Student: The target is a 2-oxoacid:acceptor oxidoreductase from unclassified Syntrophobacterales, possibly just one domain of it.

Target sequence: MGGNRGEILINEQFCKGCGFCVEFCPKDCLIIGNKLNTEGYQLPNFINEENCTACTICGRMCPESAIEVYKYISS

Starting antibody Fv, numbered sequentially along each chain: VH: EVKLVESGGGLVQPGGSLTLSCATSGFTISNSFMYWVRQTPEKRLEWVAYIVGGGSYIYYSDAVKGRFTISRDNAKNTLFLQMSRLKSEDTAVYYCARFKIREGFYWGQGTSVTVSS VL: DVVMTQTPLSLPVSLGDQASISCRSSQSLLLGGYYNTLHWYLQKPGQSPKLLIYKATNRASGVPDRFSGSGSGTDFTLKISRVEAEDLGVYFCSQMLGPSSLTFGGGTKLEIK

Co-folded model of the target and the binder:
């Protein structure tokens, strides 16, 4: 049985660079990154991936629905 | 050092207009959670409006929606609140504030707005 | 809408007394099961609010250790172990479970008997 792990995927086309996901992540798995999408918005970067618990807060806070959250199944 | 300084308050008649300014320094306003929060004469604190990100996320409390406009000038690190159709219940000290979810608000000194006949 | 109920509204004390201020929320403030989005501010007479305690229990920089915060979920307490004259003013709690949900307690005025 593994831990309560997760990951996220950011749909870069949808992101408008608001930073809600970064601000609200309880495990510090997101930062404002250096990459811009094609519209010029500053994208978040998924970091400290081992700390992600798939709590879904970032997805729920994203006004553009740009974030998908996946929970690892360890059995 | 984070610094926020509000200005532009004053006495105005009901139905009037006023624009508040907030000069900021010590952080990047264009990617910050910036709020206007007001304190009534009864000392109650209420959020008024916020602007975040690239400026596409602007939201107003129900009390001010349709009458107030929040904006910013990123080149001058300045936040604005344009107030119109002012009512007596808008009388308050208005604070410019930078929000961090894990640390709360960094507050300015406030600017006083009085709406009275 | 998250309602913050703060008690008492007025707290008269003598210098050196212990003081206790309660803040209760209508919803759990424990974000994602990891931390409480509950903060305490002190507004001294003639000043703007200043952060005292963040995330329910953590003292802000420069805040004396006579201040302590406790609680989780819906019930929170601010304690001052020995009140000093500089502690007088109005104490507020706040929450932000989301950017449009910001609400504040009604305040507790700490004053000398």
């Amino acid at each position: 049985m593994g831990g309560n792990r997760g990951e996220i995927l950011i749909n870069e086309q949808f992101c408008k660079g608001c930073g809600f996901c970064v601000e609200f992540c309880p495990k510090d798995c997101l930062i404002i990154g250096n990459k811009l999408n094609t519209e010029g918005y500053q994208l978040p970067n998924f970091i400290n991936e081992e700390n992600c618990t798939a709590c879904t807060i970032c997805g729920r806070m994203c006004p553009e629905s740009a974030i998908e959250v996946y929970k690892y199944i360890s059995s | 050092e984070v610094k926020l300084v509000e200005s532009g308050g004053g006495l105005v008649q009901p139905g009037g207009s006023l624009t508040l300014s907030c000069a900021t320094s010590g952080f990047t306003i264009s990617n910050s959670f910036m709020y206007w929060v007001r304190q009534t004469p009864e000392k109650r604190l209420e959020w008024v409006a916020y602007i975040v990100g690239g400026g596409s996320y602007i939201y107003y409390s129900d009390a001010v929606k349709g009458r107030f406009t929040i904006s910013r000038d990123n080149a001058k690190n300045t936040l604005f609140l344009q107030m119109s159709r002012l009512k007596s219940e808008d009388t308050a000290v208005y604070y410019c504030a930078r929000f961090k979810i894990r640390e709360g608000f960094y507050w300015g000194q406030g600017t006083s707005v009085t709406v009275s006949s | 809408d998250v309602v913050m109920t703060q008690t008492p509204l007025s707290l008269p004390v003598s210098l050196g007394d212990q003081a206790s201020i309660s803040c209760r929320s209508s919803q759990s403030l424990l974000l994602g099961g990891y931390y409480n989005t509950l903060h305490w501010y002190l507004q001294k007479p003639g000043q703007s609010p200043k952060l005292l305690i963040y995330k329910a229990t953590n003292r802000a920089s420069g805040v004396p250790d006579r201040f302590s915060g406790s609680g989780s979920g819906t019930d929170f307490t601010l304690k001052i172990s020995r009140v000093e004259a500089e502690d007088l003013g109005v104490y507020f709690c706040s929450q932000m479970l989301g950017p449009s949900s910001l609400t504040f307690g009604g305040g507790t005025k700490l004053e000398i008997k």

Tutor: All structures and outcomes here come from computational prediction rather than measurement.

Student: The first trial pairs heavy-chain Tyr57Trp with light-chain Tyr35Phe. Tyr57 lies against target Lys16, Cys18, Pro63 and Glu64, hydrogen-bonding to Glu64, while Tyr35 touches target Pro26. What happens?

Tutor: The design ranks worse and cannot be placed reliably on the target. Losing the hydroxyl that bonds to Glu64 may matter, but either mutation could be responsible.

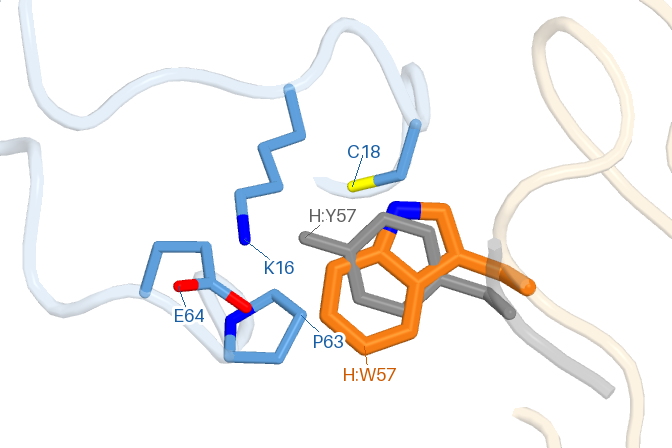
Heavy-chain Tyr57Trp with target Lys16, Cys18, Pro63 and Glu64; in close-ups, old side chains are gray, new ones orange and target residues blue. Throughout, dashed lines are the polar contacts of just the one model drawn; a bond that most other predictions lack is treated as absent in the text.

Student: What about heavy-chain Tyr59Met, in CDR-H2? That tyrosine has no consistent target contact.

Tutor: Computed binding goes up sharply, making this the parent for the next trial. Methionine makes no consistent contact either, but heavy-chain Tyr50, Val52 and Phe99 gain contacts with target Phe20, Cys18 and Phe24, respectively. Perhaps the slimmer side chain lets its neighbors settle closer.

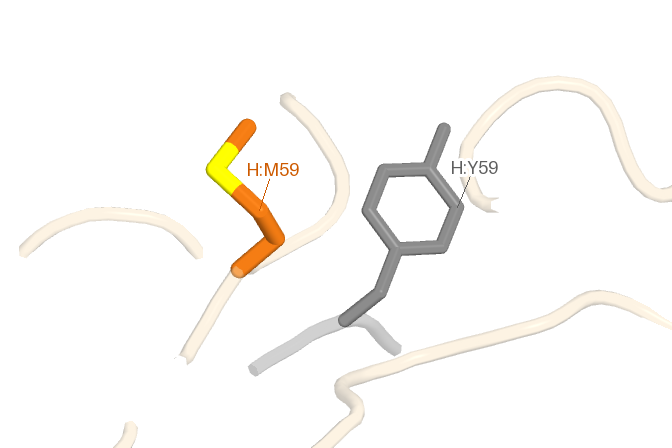
Heavy-chain Tyr59Met, with no target residue near enough to draw.

Student: And heavy-chain Lys100Tyr? In the parent, this CDR-H3 lysine only grazes target Glu23.

Tutor: That is predicted to be deleterious. Tyrosine also just grazes Glu23, and the light chain loses contacts with target Thr53 and Ile57. Removing a positive charge near glutamate may contribute.

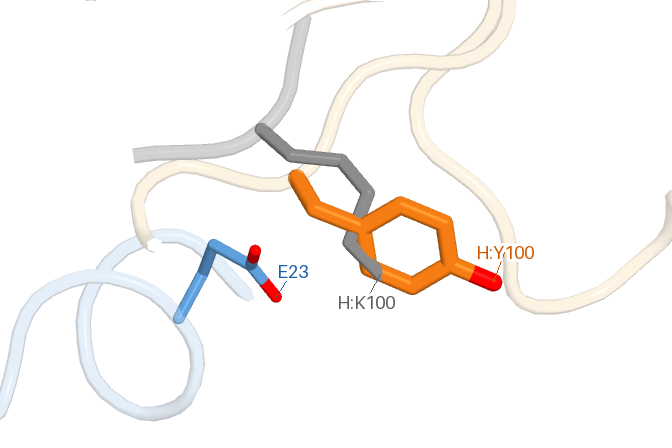
Heavy-chain Lys100Tyr beside target Glu23.

Student: Next come heavy-chain Tyr35Arg and Tyr50Phe with light-chain Leu31Gln. Tyr35 brushes target Phe20, Tyr50 rests on it, and Leu31 meets target Phe24, Ile57, Arg60 and Met61.

Tutor: This ranks far worse, with no dependable binding position. Arginine and glutamine probably suit this largely hydrophobic surface poorly, though the mutations' effects can't be separated.

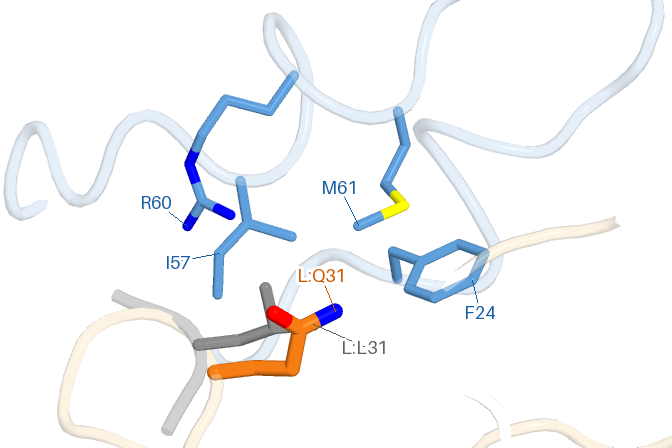
Light-chain Leu31Gln with target Phe24, Ile57, Arg60 and Met61.

Student: How do heavy-chain Val52Met and Ile101Met fare? Val52 touches target Cys18 and Phe20. Ile101 sits against target Glu23 and Phe24, with a backbone hydrogen bond to Glu23.

Tutor: The modelled interaction gets weaker. Met101 keeps those contacts and Met52 adds target Gly19, but heavy-chain Tyr57 loses target Lys16 and Glu64, hydrogen bond included. A longer residue at 52 may displace it.

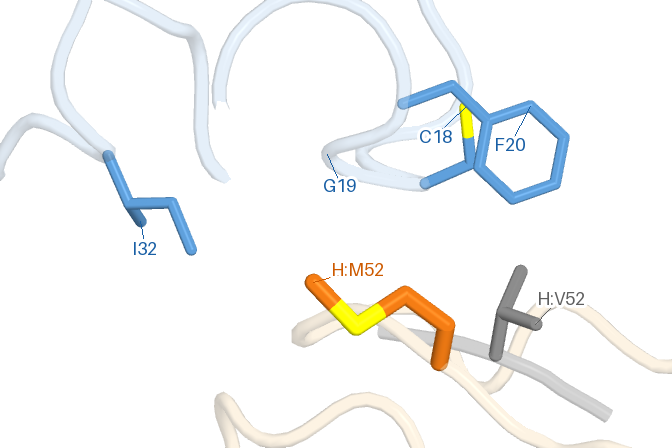
Heavy-chain Val52Met with target Cys18, Gly19, Phe20 and Ile32.

Student: Consider light-chain Gly32Tyr and Tyr35Phe, in CDR-L1. Gly32 skims target Cys55 and Ile57. Tyr35 now contacts target Pro26 and Ile57 and hydrogen-bonds to the Phe24 backbone.

Tutor: Computed binding goes down. Tyr32 reaches Ile57 and hydrogen-bonds to target Arg60, but Phe35, lacking the hydroxyl, keeps only a faint touch on Pro26. The new contacts apparently don't cover that loss.

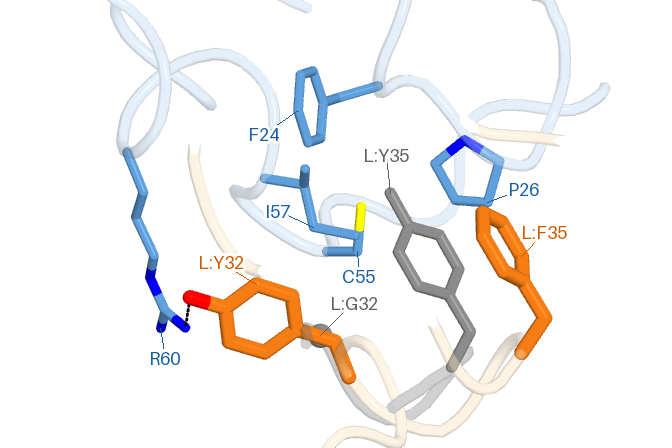
Light-chain Gly32Tyr and Tyr35Phe with target Phe24, Pro26, Cys55, Ile57 and Arg60.

Student: What of heavy-chain Gly55Gln with Ile101Leu? Gly55 hardly reaches target Gly17 and Tyr41, and Ile101 still holds target Glu23 and Phe24.

Tutor: The pair is predicted to be beneficial and joins the parent. Gln55 lies against Tyr41, while Leu101 preserves isoleucine's contacts. Glutamine's reach is a plausible reason, although leucine could also fit better.

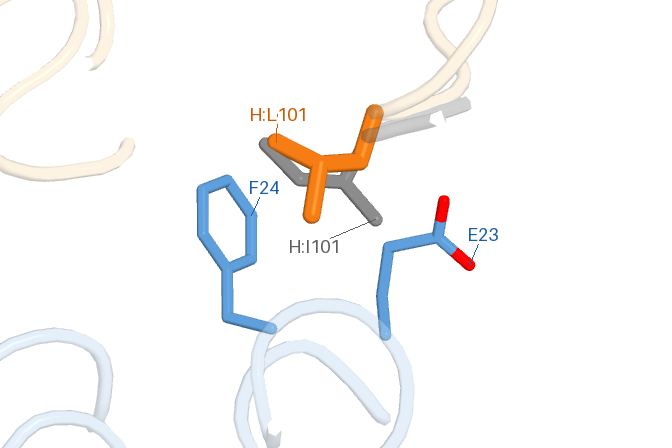
Heavy-chain Ile101Leu with target Glu23 and Phe24.

Student: Then heavy-chain Phe33Trp, Tyr57Phe and Lys100Ile. Phe33 covers target Gly19, Phe20 and Glu23, Tyr57 bonds to target Glu64, and Lys100 grazes Glu23.

Tutor: They are predicted to be highly damaging. The binder shifts: Trp33 adds target Phe24 and a hydrogen bond to the Cys18 backbone, but Phe57 retains only target Pro63, Ile100 has no lasting contact, and heavy-chain Leu101 loses Glu23. Extra bulk and lost polar groups may both contribute.

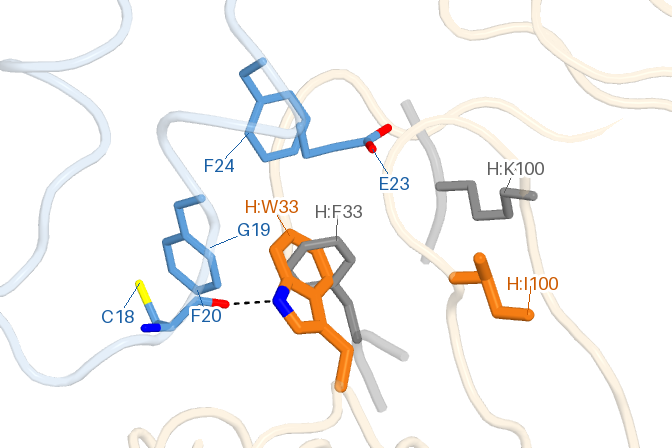
Heavy-chain Phe33Trp and Lys100Ile with target Cys18, Gly19, Phe20, Glu23 and Phe24.

Student: And light-chain Leu31Tyr with Leu97Ile? Leu31 contacts target Phe24, Ile57 and Arg60. Leu97, in CDR-L3, leans on Arg60 and bonds to it through its own backbone.

Tutor: The modelled interaction gets much weaker. Tyr31 touches Ile57 and target Met61 but gives up Phe24 and Arg60, and Ile97 merely brushes Met61. The ring may be too large for leucine's niche.

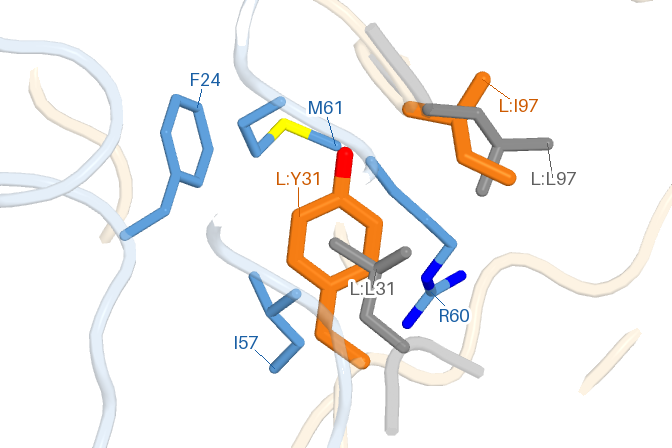
Light-chain Leu31Tyr and Leu97Ile with target Phe24, Ile57, Arg60 and Met61.

Student: Suppose heavy-chain Val52Ile accompanies the reversions Gln55Gly and Met59Tyr. Val52 touches target Cys18 and Phe20, Gln55 touches target Tyr41, and Met59 has no regular partner.

Tutor: That ranks much worse. Ile52 keeps only Phe20, Gly55 loses Tyr41, and Tyr59 skims target Pro63. Heavy-chain Lys100 and Arg102 form salt bridges to target Glu23 and Asp28, seemingly without compensating. The result fits the earlier preference for Met59.

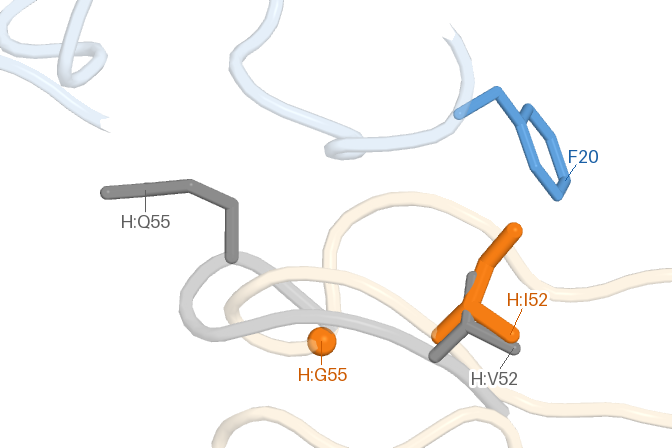
Heavy-chain Gln55Gly and Val52Ile with target Phe20, the old binder overlaid on the new pose.

Student: How about heavy-chain Tyr50Arg and Gly53Asn with light-chain Tyr34Phe? Tyr50 rests on target Phe20, and Gly53 grazes target Gly17 and Cys18. Tyr34 spans target Pro26, Lys27, Thr53, Cys55 and Ile57, hydrogen-bonding to Thr53.

Tutor: Computed binding goes down steeply. Asn53 bonds to the Gly17 backbone, but Arg50 scarcely meets Phe20, and Phe34 loses Thr53 and Ile57. A charge beside Phe20 and the missing hydroxyl are both suspects.

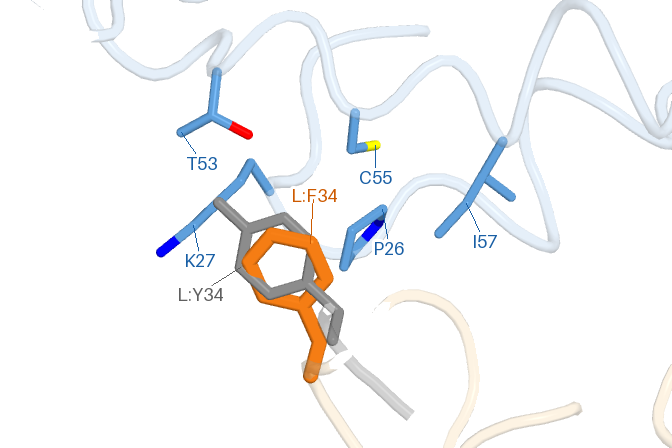
Light-chain Tyr34Phe with target Pro26, Lys27, Thr53, Cys55 and Ile57.

Student: Now heavy-chain Tyr50Met and light-chain Thr37Val. Tyr50 contacts target Phe20, while Thr37 has no stable target contact.

Tutor: Together they are predicted to be neutral, so the parent stays. Met50 still meets Phe20 and Val37 brushes target Phe24. Position 50 seems not to need an aromatic ring.

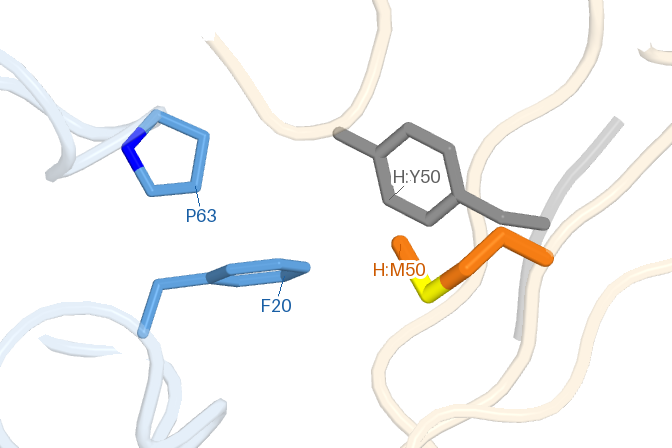
Heavy-chain Tyr50Met with target Phe20 and Pro63.

Student: What if heavy-chain Tyr50Met comes with heavy-chain Val52Ala and light-chain Leu97Ile? The old residues touch target Phe20, Cys18 and Phe20, and Arg60, respectively.

Tutor: This combination ranks better and becomes the parent. Met50 holds Phe20, Ala52 just reaches Cys18, and Ile97 keeps the backbone bond to Arg60. Heavy-chain Met59 now meets Phe20, light-chain Met96 meets target Phe24, and heavy-chain Gln55 bonds to the target's Gln42 backbone. Smaller residues at 50 and 52 may allow closer packing, though no mutation is isolated. Ile97 also appeared in the setback with light-chain Tyr31, which casts more suspicion on that tyrosine.

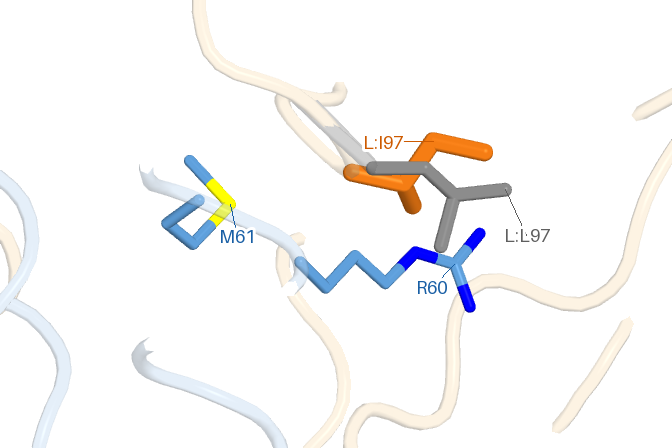
Light-chain Leu97Ile with target Arg60 and Met61.

Student: What happens with heavy-chain Phe99Leu and light-chain Tyr34Pro? Phe99 lies against target Phe24, and Tyr34 has its broad patch around target Pro26 and Thr53.

Tutor: They are predicted to be strongly deleterious. Leu99 only skims target Phe20, Pro34 keeps just Pro26, and heavy-chain Leu101 loses its bond to target Glu23. Both aromatic rings probably supply surface that their replacements cannot.

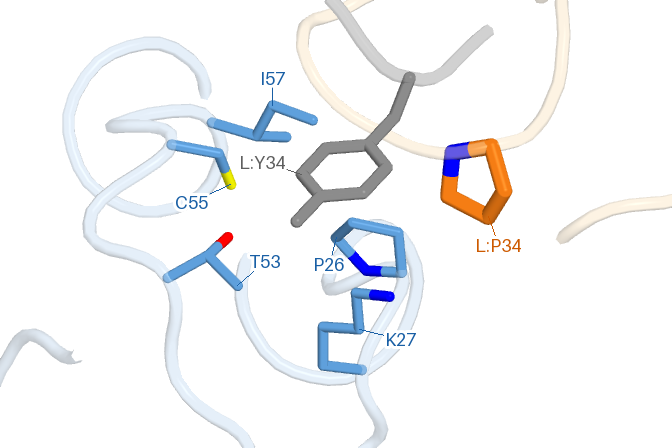
Light-chain Tyr34Pro with target Pro26, Lys27, Thr53, Cys55 and Ile57.

Student: And heavy-chain Phe33Leu and Leu101Arg with light-chain Pro99Tyr? Phe33 covers target Gly19, Phe20 and Glu23, Leu101 holds target Glu23 and Phe24, and Pro99 touches Phe20, Met61 and Pro63 of the target.

Tutor: The modelled interaction gets far weaker. Leu33 retains only Phe20, and Tyr99 loses Met61. Arg101 forms a salt bridge with target Asp28 but gives up Phe24 and the backbone bond to Glu23. The charge pair apparently can't offset the lost packing.

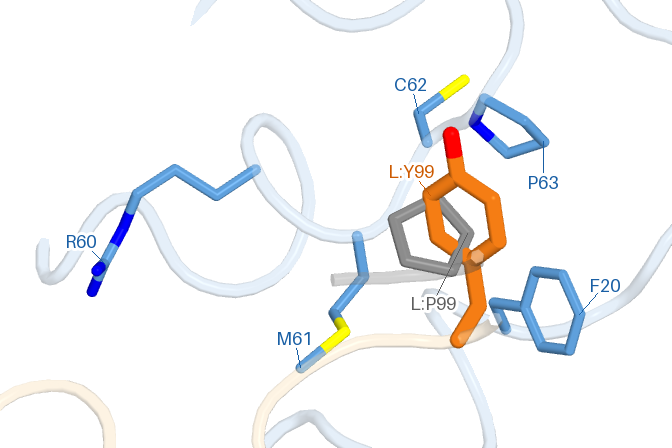
Light-chain Pro99Tyr with target Phe20, Arg60, Met61, Cys62 and Pro63.

Student: Which design is best overall?

Tutor: The one carrying heavy-chain Tyr50Met, Val52Ala, Gly55Gln, Tyr59Met and Ile101Leu, plus light-chain Leu97Ile. It ranks far better than the start, with a confidently predicted interface.

Its sequence: VH: EVKLVESGGGLVQPGGSLTLSCATSGFTISNSFMYWVRQTPEKRLEWVAMIAGGQSYIMYSDAVKGRFTISRDNAKNTLFLQMSRLKSEDTAVYYCARFKLREGFYWGQGTSVTVSS VL: DVVMTQTPLSLPVSLGDQASISCRSSQSLLLGGYYNTLHWYLQKPGQSPKLLIYKATNRASGVPDRFSGSGSGTDFTLKISRVEAEDLGVYFCSQMIGPSSLTFGGGTKLEIK

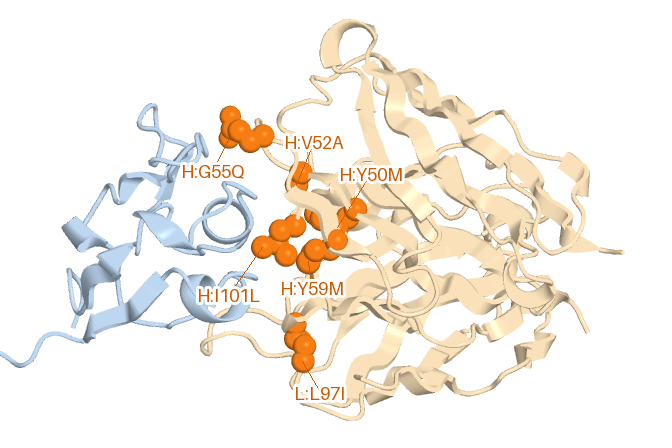
The final complex, with the target pale blue, the binder pale orange and side chains that differ from the start as orange spheres.

Student: So what does this target want from a binder?

Tutor: The predictions favor hydrophobic cover for its helical Phe20 and Phe24. Heavy-chain Phe33, Met50 and Met59 and light-chain Pro99 surround Phe20, while heavy-chain Phe99 and Leu101 and light-chain Leu31 and Met96 meet Phe24. A small heavy-chain residue 52 appears to suit this arrangement.

Around that core, they favor tyrosines that both pack and hydrogen-bond: heavy-chain Tyr57 to target Glu64, light-chain Tyr34 to target Thr53, and light-chain Tyr35 to the Phe24 backbone. Heavy-chain Gln55 reaches target Tyr41 and Gln42, and the backbones of heavy-chain Leu101 and light-chain Ile97 bond to target Glu23 and Arg60.

The predictions argue against tyrosine at heavy-chain 59 or 100. More tentatively, since these mutations came in groups, they disfavor removing those hydrogen-bonding hydroxyls, enlarging heavy-chain 52, replacing light-chain Leu31, or putting arginine into the hydrophobic core, even for a salt bridge.